Biochemist: What surface does this 83-residue minibinder cover on its target, a bacterial inorganic pyrophosphatase?

The target is: MSNSLVVEALIEIPTGSQNKYEFDKEAGRFKLDRVLFSPMHYPTEYGYIENTLAEDGDPLDVLVLTTFPTFPGCVIDARVIGVLIMTDDKGKDEKLLAVPTEDPRFKEVHSLDDVAPHVLKEIAHFFQVYKDLENKKVSIEGWQGVDVAARLIEECKARYQKQ

The starting binder is: SEEEEDLKIAKKIYEDMEDYIQGRGAGKVRILNRYKRLYGLDVEFLKRVMRAIKEGKMSEAEAVEALRKAAKEAREARRRARQ

The predicted pose of the binder on its target:
């Protein structure tokens, strides 16, 4: 089993938050970017993997299922179990799905097949509804497995190093 | 052509800025970092354009033209740095 699928997730937005926090690296602190304009709440921890660069110029996003919400700035060592892929008018939007390596409640979770299907449905639905409220059409290509996630991680690490 | 690409970049940035101002899309920090990383654009310049659009001091056409010129200058600067 390769440790290449264990990542450090820097959390910006904890589960259940309507607050959209962002880390301002130059200021060295978190900012409240906004409260979402609709009564929507993040279904997971939402963050990114440092030192990665996706094709759209953002760092690679990661969603982490946790037992309890954390806080903006929390770092979670997380095992990646899959990736949600959506396409909109600006290109692909990829979000890894991961679980904490240090929580025994998740020790049996290694792939998307180990997560309740309704949980996966709710996560995908959150991002689709969010885009619909913005009058953006999104094509949900769906969930992809660990092999796809691993290749994506390596691509984003490599792209970051080339910059 | 390079001029068409500069304009495409400018329109993409403007759309992100307008979406942000309307409470949609990516947050401000993400937008600034995104275009710094993709095209080498100056963060303080991008902040000034966003503020000008929000305050009604720049029309869409004015903002897109300013962004297009910035995209062109950044492209030329990258070319020089490779030499």
């Amino acid at each position: 089993m390769s440790n290449s699928l264990v990542v450090e997730a820097l959390i910006e937005i904890p589960t259940g938050s309507q607050n959209k926090y962002e880390f301002d690296k130059e200021a060295g602190r978190f900012k409240l970017d906004r409260v979402l304009f609709s009564p929507m709440h993040y279904p997971t921890e939402y963050g990114y993997i440092e030192n990665t660069l996706a094709e759209d110029g953002d760092p690679l996003d990661v969603l982490v299922l946790t037992t309890f919400p954390t806080f903006p700035g929390c770092v979670i060592d997380a095992r990646v179990i899959g990736v949600l892929i959506m396409t909109d008018d600006k290109g692909k939007d990829e979000k890894l799905l991961a679980v904490p390596t240090e929580d025994p409640r998740f020790k049996e979770v290694h792939s998307l097949d180990d997560v309740a299907p309704h949980v996966l449905k709710e996560i995908a639905h959150f991002f689709q509804v969010y885009k619909d409220l913005e009058n953006k059409k999104v094509s949900i290509e769906g969930w992809q497995g660990v092999d796809v996630a691993a290749r994506l991680i390596e691509e984003c690490k490599a792209r970051y190093q080339k910059q | 052509s390079e001029e068409e690409e500069d304009l495409k970049i400018a329109k993409k940035i403007y759309e992100d800025m307008e979406d942000y101002i309307q409470g949609r899309g990516a947050g401000k920090v993400r937008i600034l970092n995104r275009y710094k990383r993709l095209y080498g654009l100056d963060v303080e310049f991008l902040k000034r354009v966003m503020r000008a659009i929000k305050e009604g001091k720049m029309s869409e056409a004015e903002a897109v033209e300013a962004l297009r010129k910035a995209a062109k200058e950044a492209r030329e600067a990258r070319r020089r740095a490779r030499q």

Structural biologist: A largely acidic patch of strands and loops, including the target's Glu12, Glu22, Asp33, Asp58 and Asp61, along with its basic Arg34 and Lys90. The binder uses its first two helices and their connecting loop. All structures and outcomes here are computed, not measured.

Biochemist: What about tyrosine in place of Lys28 and asparagine in place of Arg34, in the binder's second helix?

Structural biologist: Lys28 makes backbone hydrogen bonds to the target's Glu22 and Asp33, while binder Arg34 rests against target Gly57 and pairs with Asp58. Predicted binding is much weaker, with no reliable placement. Removing positive charges facing an acidic surface probably hurts.

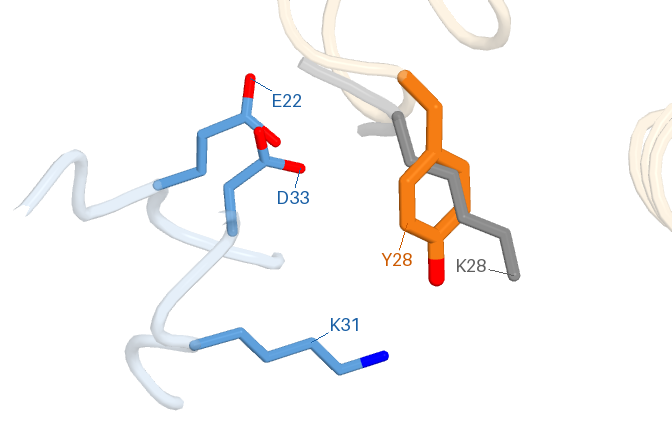
Tyrosine (orange) in place of Lys28 (gray), with target Glu22, Lys31 and Asp33 (blue). Dashes in these pictures mark polar contacts in a single prediction; the text counts only contacts that most of the models share.

Biochemist: And serine in place of Glu15, with isoleucine in place of Val29?

Structural biologist: Glu15, in the first helix, grazes target Lys90; Val29, in the second, lies against target Glu22 and Asp24. The modelled interaction gets stronger, and both edits carry forward. Ser15 hydrogen-bonds to Lys90, and the larger Ile29 also reaches target Lys31. Either could help.

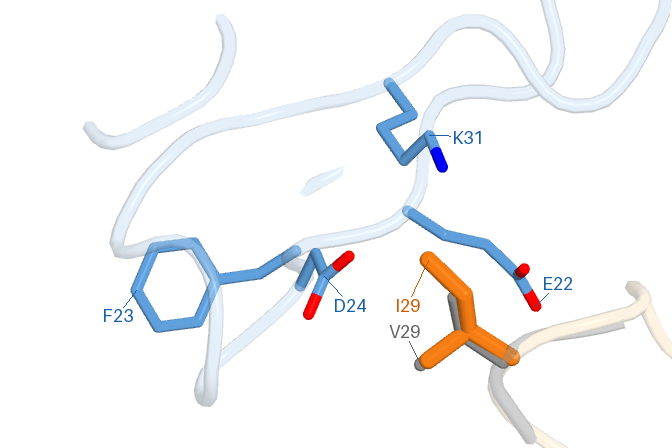
Isoleucine in place of Val29, with target Glu22, Asp24 and Lys31.

Biochemist: Glutamate in place of Asp19, and asparagine in place of Ile29?

Structural biologist: Asp19, in the first helix, forms salt bridges with target Lys90 and Lys136; Ile29 sits as just described. Against the best design so far, predicted binding is weaker. Glu19 keeps both bridges, but Asn29 loses target Lys31, suggesting that nonpolar bulk fits better there.

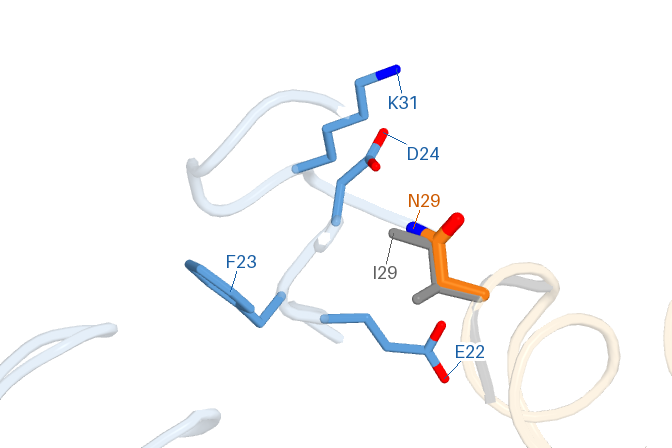
Asparagine in place of Ile29, with target Glu22, Asp24 and Lys31.

Biochemist: How about isoleucine in place of Asp16 and glycine in place of Ala26?

Structural biologist: Asp16, in the first helix, pairs with target Lys90; Ala26, in the loop, brushes target Lys20 and Arg34. The modelled interaction gets much weaker, leaving no dependable pose. A lost salt bridge or a floppier loop might be responsible.

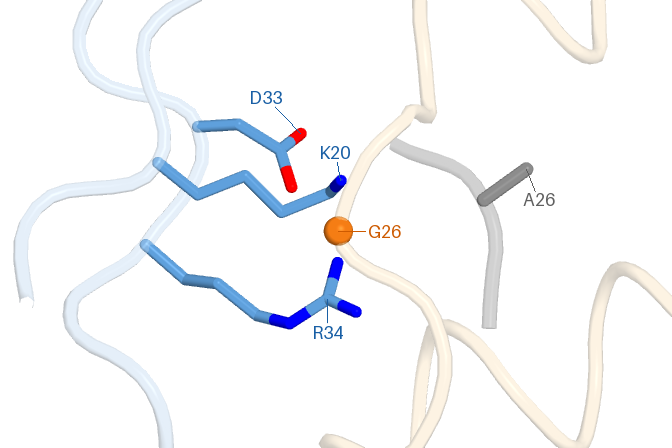
Glycine in place of Ala26, with target Lys20, Asp33 and Arg34.

Biochemist: Lysine in place of Gly25, with histidine in place of Lys28?

Structural biologist: Both make backbone hydrogen bonds: the loop's Gly25 to target Arg34, Tyr130 and Glu134, and Lys28 to target Glu22 and Asp33. Predicted binding is far weaker, and the binder's position is uncertain. Such close backbone contact may require glycine, though losing lysine's charge could also matter.

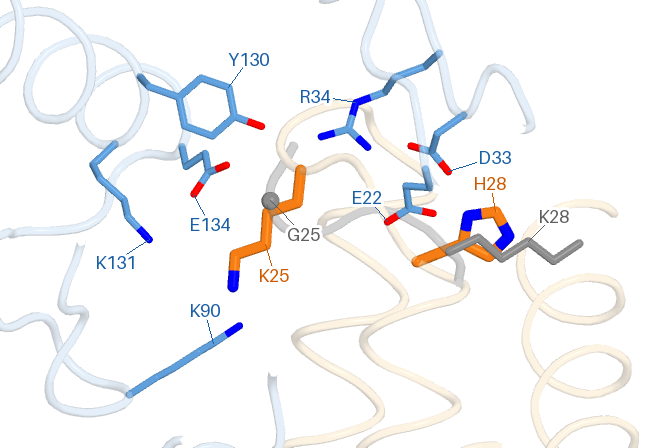
Lysine in place of Gly25 and histidine in place of Lys28, with target Glu22, Asp33, Arg34 and Tyr130.

Biochemist: Take lysine in place of Gln22, serine in place of Gly25, phenylalanine in place of Lys28 and arginine in place of Ile29.

Structural biologist: Gln22, ending the first helix, skims target Phe37; the others hold target residues including Arg34, Asp33 and Glu22. This design's predicted binding is much weaker. No convincing pose emerges, perhaps because neighbouring backbone contacts are disturbed together.

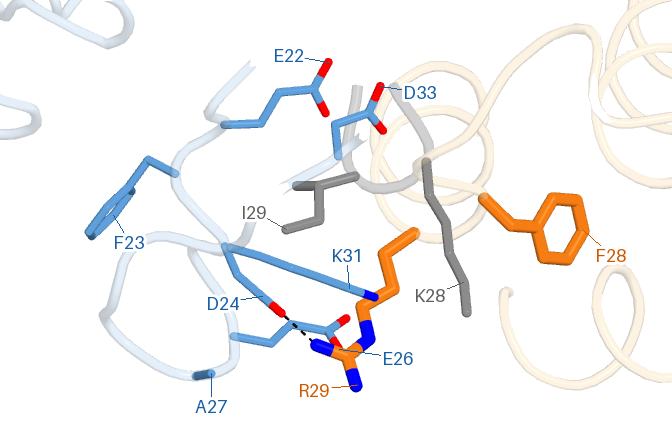
Arginine in place of Ile29 and phenylalanine in place of Lys28, with target Glu22, Asp24 and Asp33.

Biochemist: What of asparagine in place of Tyr20 and glutamine in place of Asn33?

Structural biologist: Tyr20, in the first helix, leans on and hydrogen-bonds to target Asp33; Asn33, in the second, has no lasting partner. Predicted binding is stronger, so both edits stay. The new residues make only glancing contacts, but binder Arg30, Lys36 and Arg37 gain contacts with target Asp58, Glu26 and Pro59, respectively. The second helix may settle better.

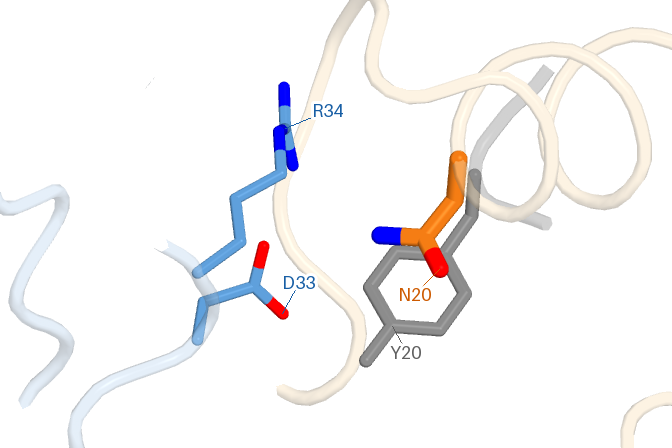
Asparagine in place of Tyr20, with target Asp33 and Arg34.

Biochemist: Proline in place of Ala26, and threonine in place of Val43?

Structural biologist: Ala26 lightly touches target Lys20 and Arg34; Val43, in the third helix, makes no regular contact. Predicted binding is essentially unchanged, and the best design so far stands. Both replacements merely graze the target, which may explain it.

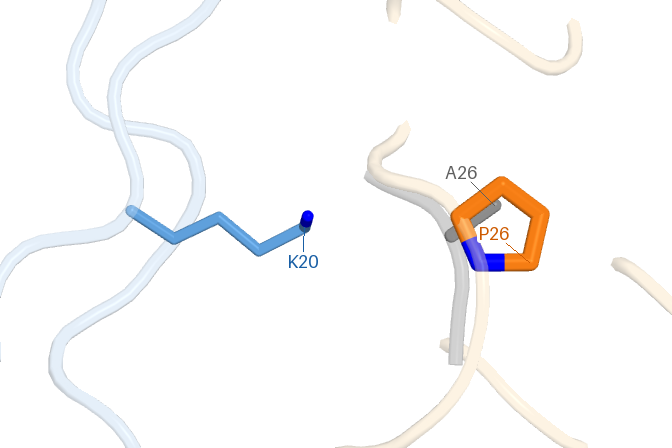
Proline in place of Ala26, with target Lys20.

Biochemist: And those same edits plus tyrosine in place of Asp16 and glutamate in place of Arg48?

Structural biologist: Asp16 pairs with target Lys90, while Arg48, in the third helix, has no consistent partner. The modelled interaction gets stronger, and all four edits carry forward. Tyr16 lies against Lys90, plausibly because a ring suits lysine's hydrocarbon stem. However, Glu48 could contribute indirectly, and nothing separates their effects.

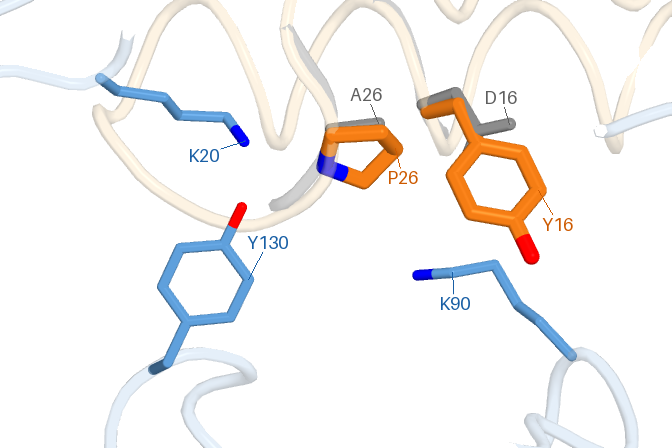
Proline in place of Ala26 and tyrosine in place of Asp16, with target Lys20, Lys90 and Tyr130.

Biochemist: Lysine in place of Pro26, with asparagine in place of Ile29?

Structural biologist: Pro26 brushes target Lys20, Glu22, Arg34 and Tyr130; Ile29 covers target Glu22 and Asp24. Predicted binding is far weaker. Yet Lys26 pairs with target Asp58, and Asn29 bonds to the backbone of target Phe23 and Lys25. The contacts don't explain this result.

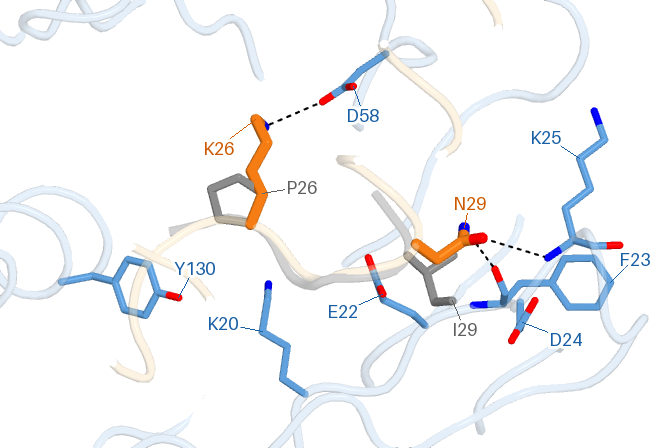
Asparagine in place of Ile29 and lysine in place of Pro26, with target Phe23, Lys25 and Asp58.

Biochemist: What about glutamate in place of Lys28 and tyrosine in place of Gln33?

Structural biologist: Lys28 has its backbone bonds to target Glu22 and Asp33, and Gln33 now bonds to target Lys25's backbone. The modelled interaction gets much weaker. Glu28 pairs with target Lys31, but the Glu22 and Lys25 bonds disappear, as does binder Asn20's bond to Asp33. An acid probably sits poorly among these carboxylates.

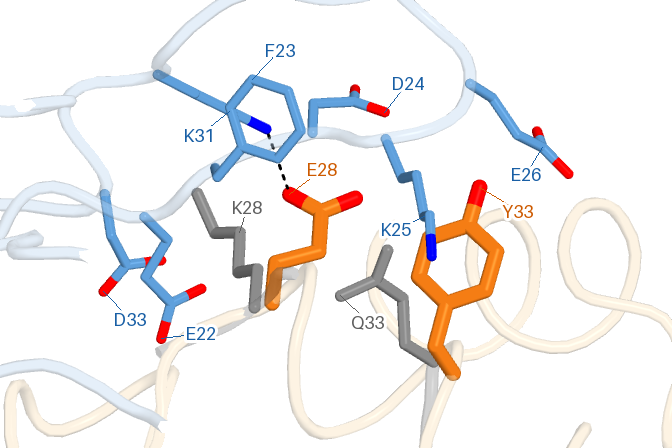
Glutamate in place of Lys28 and tyrosine in place of Gln33, with target Glu22, Lys25, Lys31 and Asp33.

Biochemist: Glutamine in place of Gly25, and histidine in place of Lys36?

Structural biologist: Gly25's backbone bonds to target Arg34 and Tyr130; Lys36, in the second helix, pairs with target Glu26. Predicted binding is much weaker, without a trustworthy pose. Crowding the loop or losing the salt bridge could account for it.

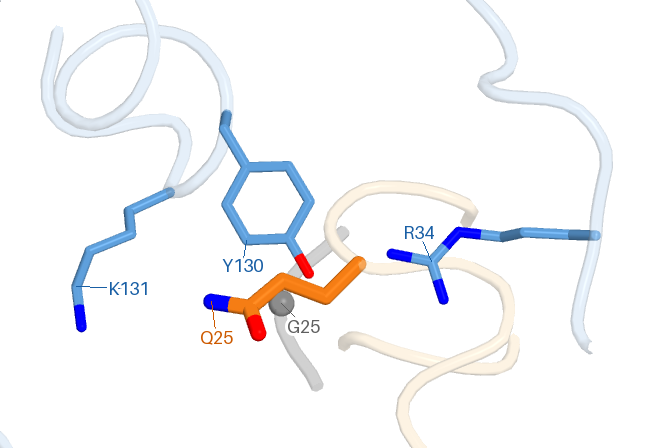
Glutamine in place of Gly25, with target Arg34 and Tyr130.

Biochemist: Consider asparagine in place of Asp19, aspartate in place of Asn20, asparagine in place of Arg30 and valine in place of Arg37.

Structural biologist: Asp19, Asn20 and Arg37 engage target Lys90, Asp33 and Gly57, respectively. Arg30 reaches from the second helix to target Glu12, Asp58, Asp61 and Tyr46. The modelled interaction gets far weaker, with no settled placement. Losing arginine from that acidic cluster is a likely cause, though it isn't isolated.

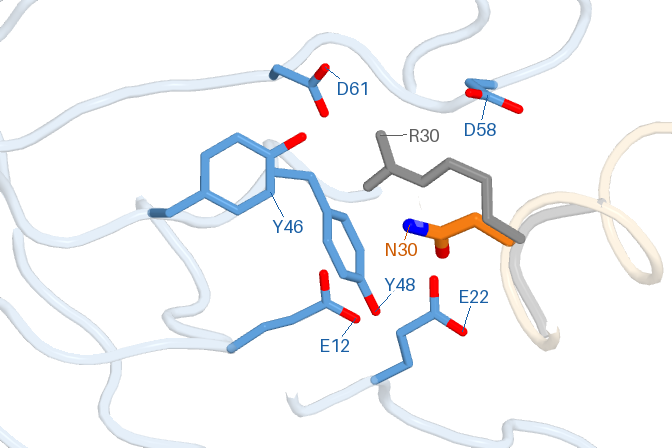
Asparagine in place of Arg30, with target Glu12, Tyr46, Asp58 and Asp61.

Biochemist: Tyrosine in place of both Gly25 and Ile29?

Structural biologist: Gly25 adjoins target Arg34 and Tyr130, and Ile29 target Glu22 and Asp24. Predicted binding is much weaker, and the pose is unreliable. The rings may be too bulky for these close contacts.

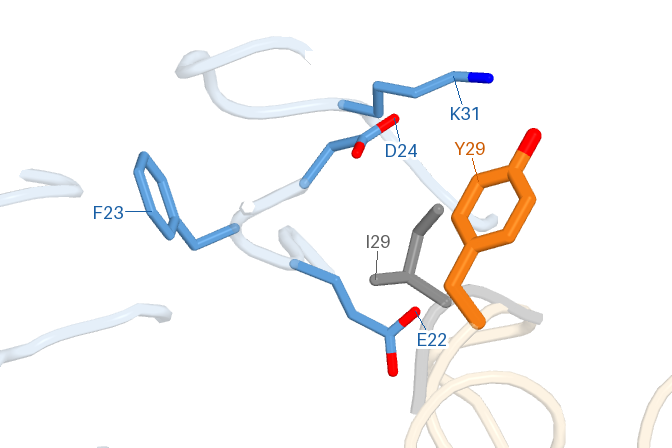
Tyrosine in place of Ile29, with target Glu22 and Asp24.

Biochemist: And lysine in place of Ser15, with alanine in place of Ile29?

Structural biologist: Ser15 hydrogen-bonds to target Lys90, while Ile29 spans target Glu22 and Asp24. Here the modelled interaction gets weaker. Lys15 rests on Lys90 but approaches the like charge of target Lys136, and Ala29 no longer reaches Asp24. Both may cost something.

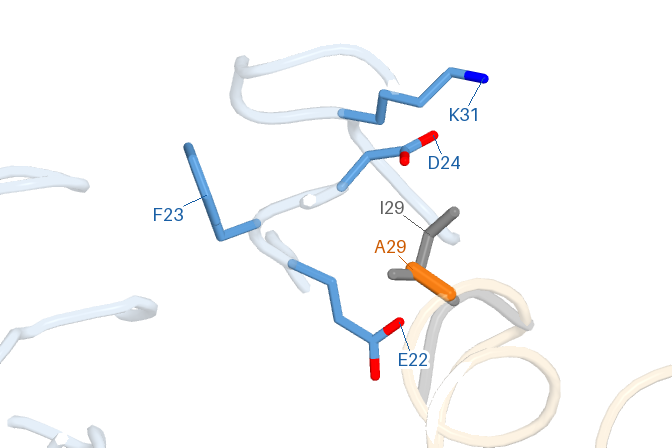
Alanine in place of Ile29, with target Glu22 and Asp24.

Biochemist: What about glutamate in place of Ser15, glutamine in place of Arg24, glutamate in place of Gln33 and isoleucine in place of Met50?

Structural biologist: Ser15 and Gln33 bond to target Lys90 and Lys25, and the loop's Arg24 pairs with target Asp132. Met50, in the third helix, lacks a regular partner. Predicted binding is far weaker, with no clear placement. Making the binder more negative probably works against this acidic site.

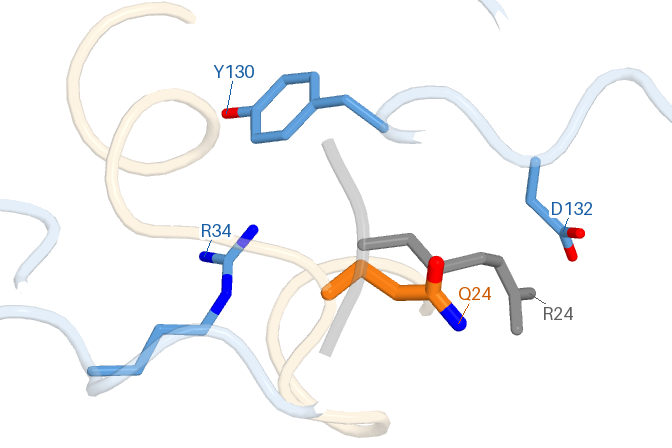
Glutamine in place of Arg24, with target Arg34, Tyr130 and Asp132.

Biochemist: Arginine in place of both Pro26 and Gln33?

Structural biologist: Pro26 skims target residues including Lys20 and Tyr130; Gln33 holds target Lys25's backbone. The modelled interaction gets much weaker, and no credible pose results. Positive charge alone seems insufficient; these long side chains may not fit.

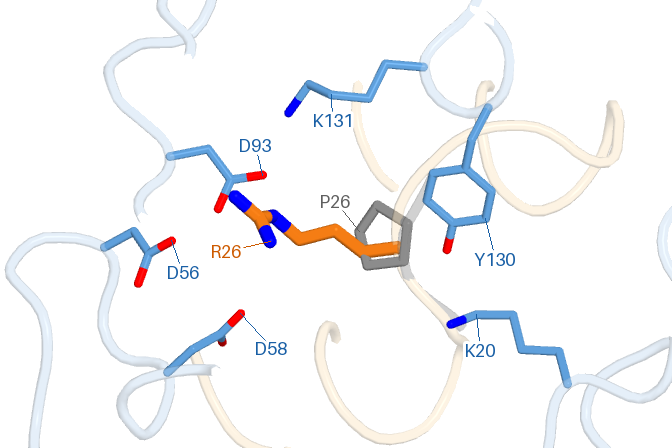
Arginine in place of Pro26, with target Lys20, Asp58 and Tyr130.

Biochemist: Alanine in place of both Ser15 and Asp19?

Structural biologist: They hold target Lys90 through a hydrogen bond and a salt bridge. Predicted binding is weaker. Neither alanine keeps a lasting contact, suggesting that polar partners for Lys90 are useful.

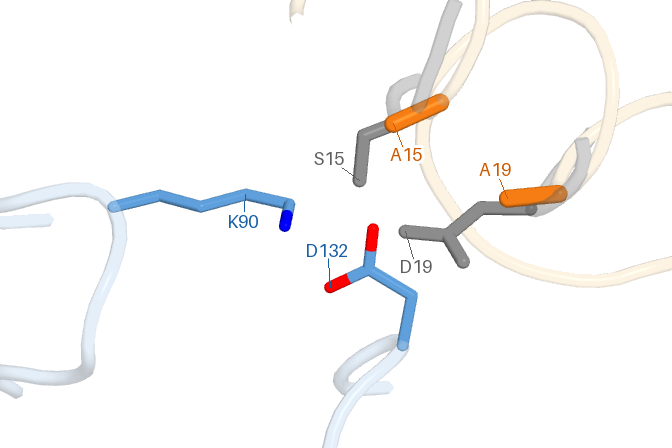
Alanine in place of Ser15 and Asp19, with target Lys90 and Asp132.

Biochemist: Which design comes out best overall?

Structural biologist: The one carrying Ser15, Tyr16, Asn20, Pro26, Ile29, Gln33, Thr43 and Glu48, whose predicted binding is much stronger than the starting binder's.

Its sequence is: SEEEEDLKIAKKIYSYMEDNIQGRGPGKIRILQRYKRLYGLDTEFLKEVMRAIKEGKMSEAEAVEALRKAAKEAREARRRARQ

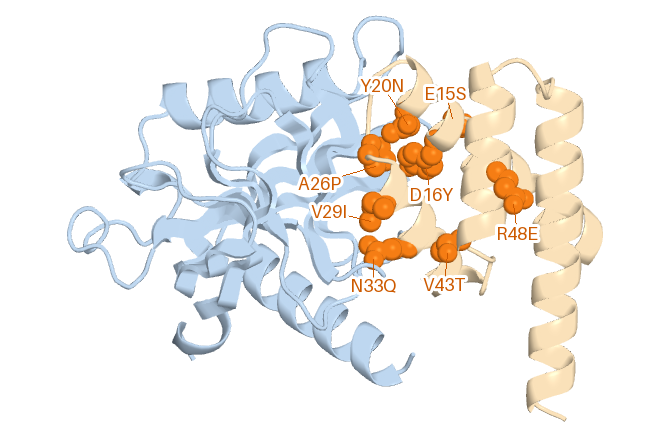
The final complex, with the target pale blue, the binder pale orange and side chains that differ from the start as orange spheres.

Biochemist: So what does this target want from a binder?

Structural biologist: The predictions favor well-placed positive charges: binder Arg30 among target Glu12, Asp58 and Asp61, and binder Arg24, Arg34 and Lys36 facing target Asp132, Asp58 and Glu26. They favor keeping binder Gly25 and Lys28 where the backbone meets the target, with a branched nonpolar side chain at 29. Around target Lys90, they favor a small hydroxyl at binder position 15, an acid at 19 and possibly a ring at 16.

Because the edits come in groups, individual preferences remain inferences. Still, the predictions argue against bulk at binder positions 25 and 26, against removing positive charges that face the target's acids, and against assuming that extra contacts make a better design.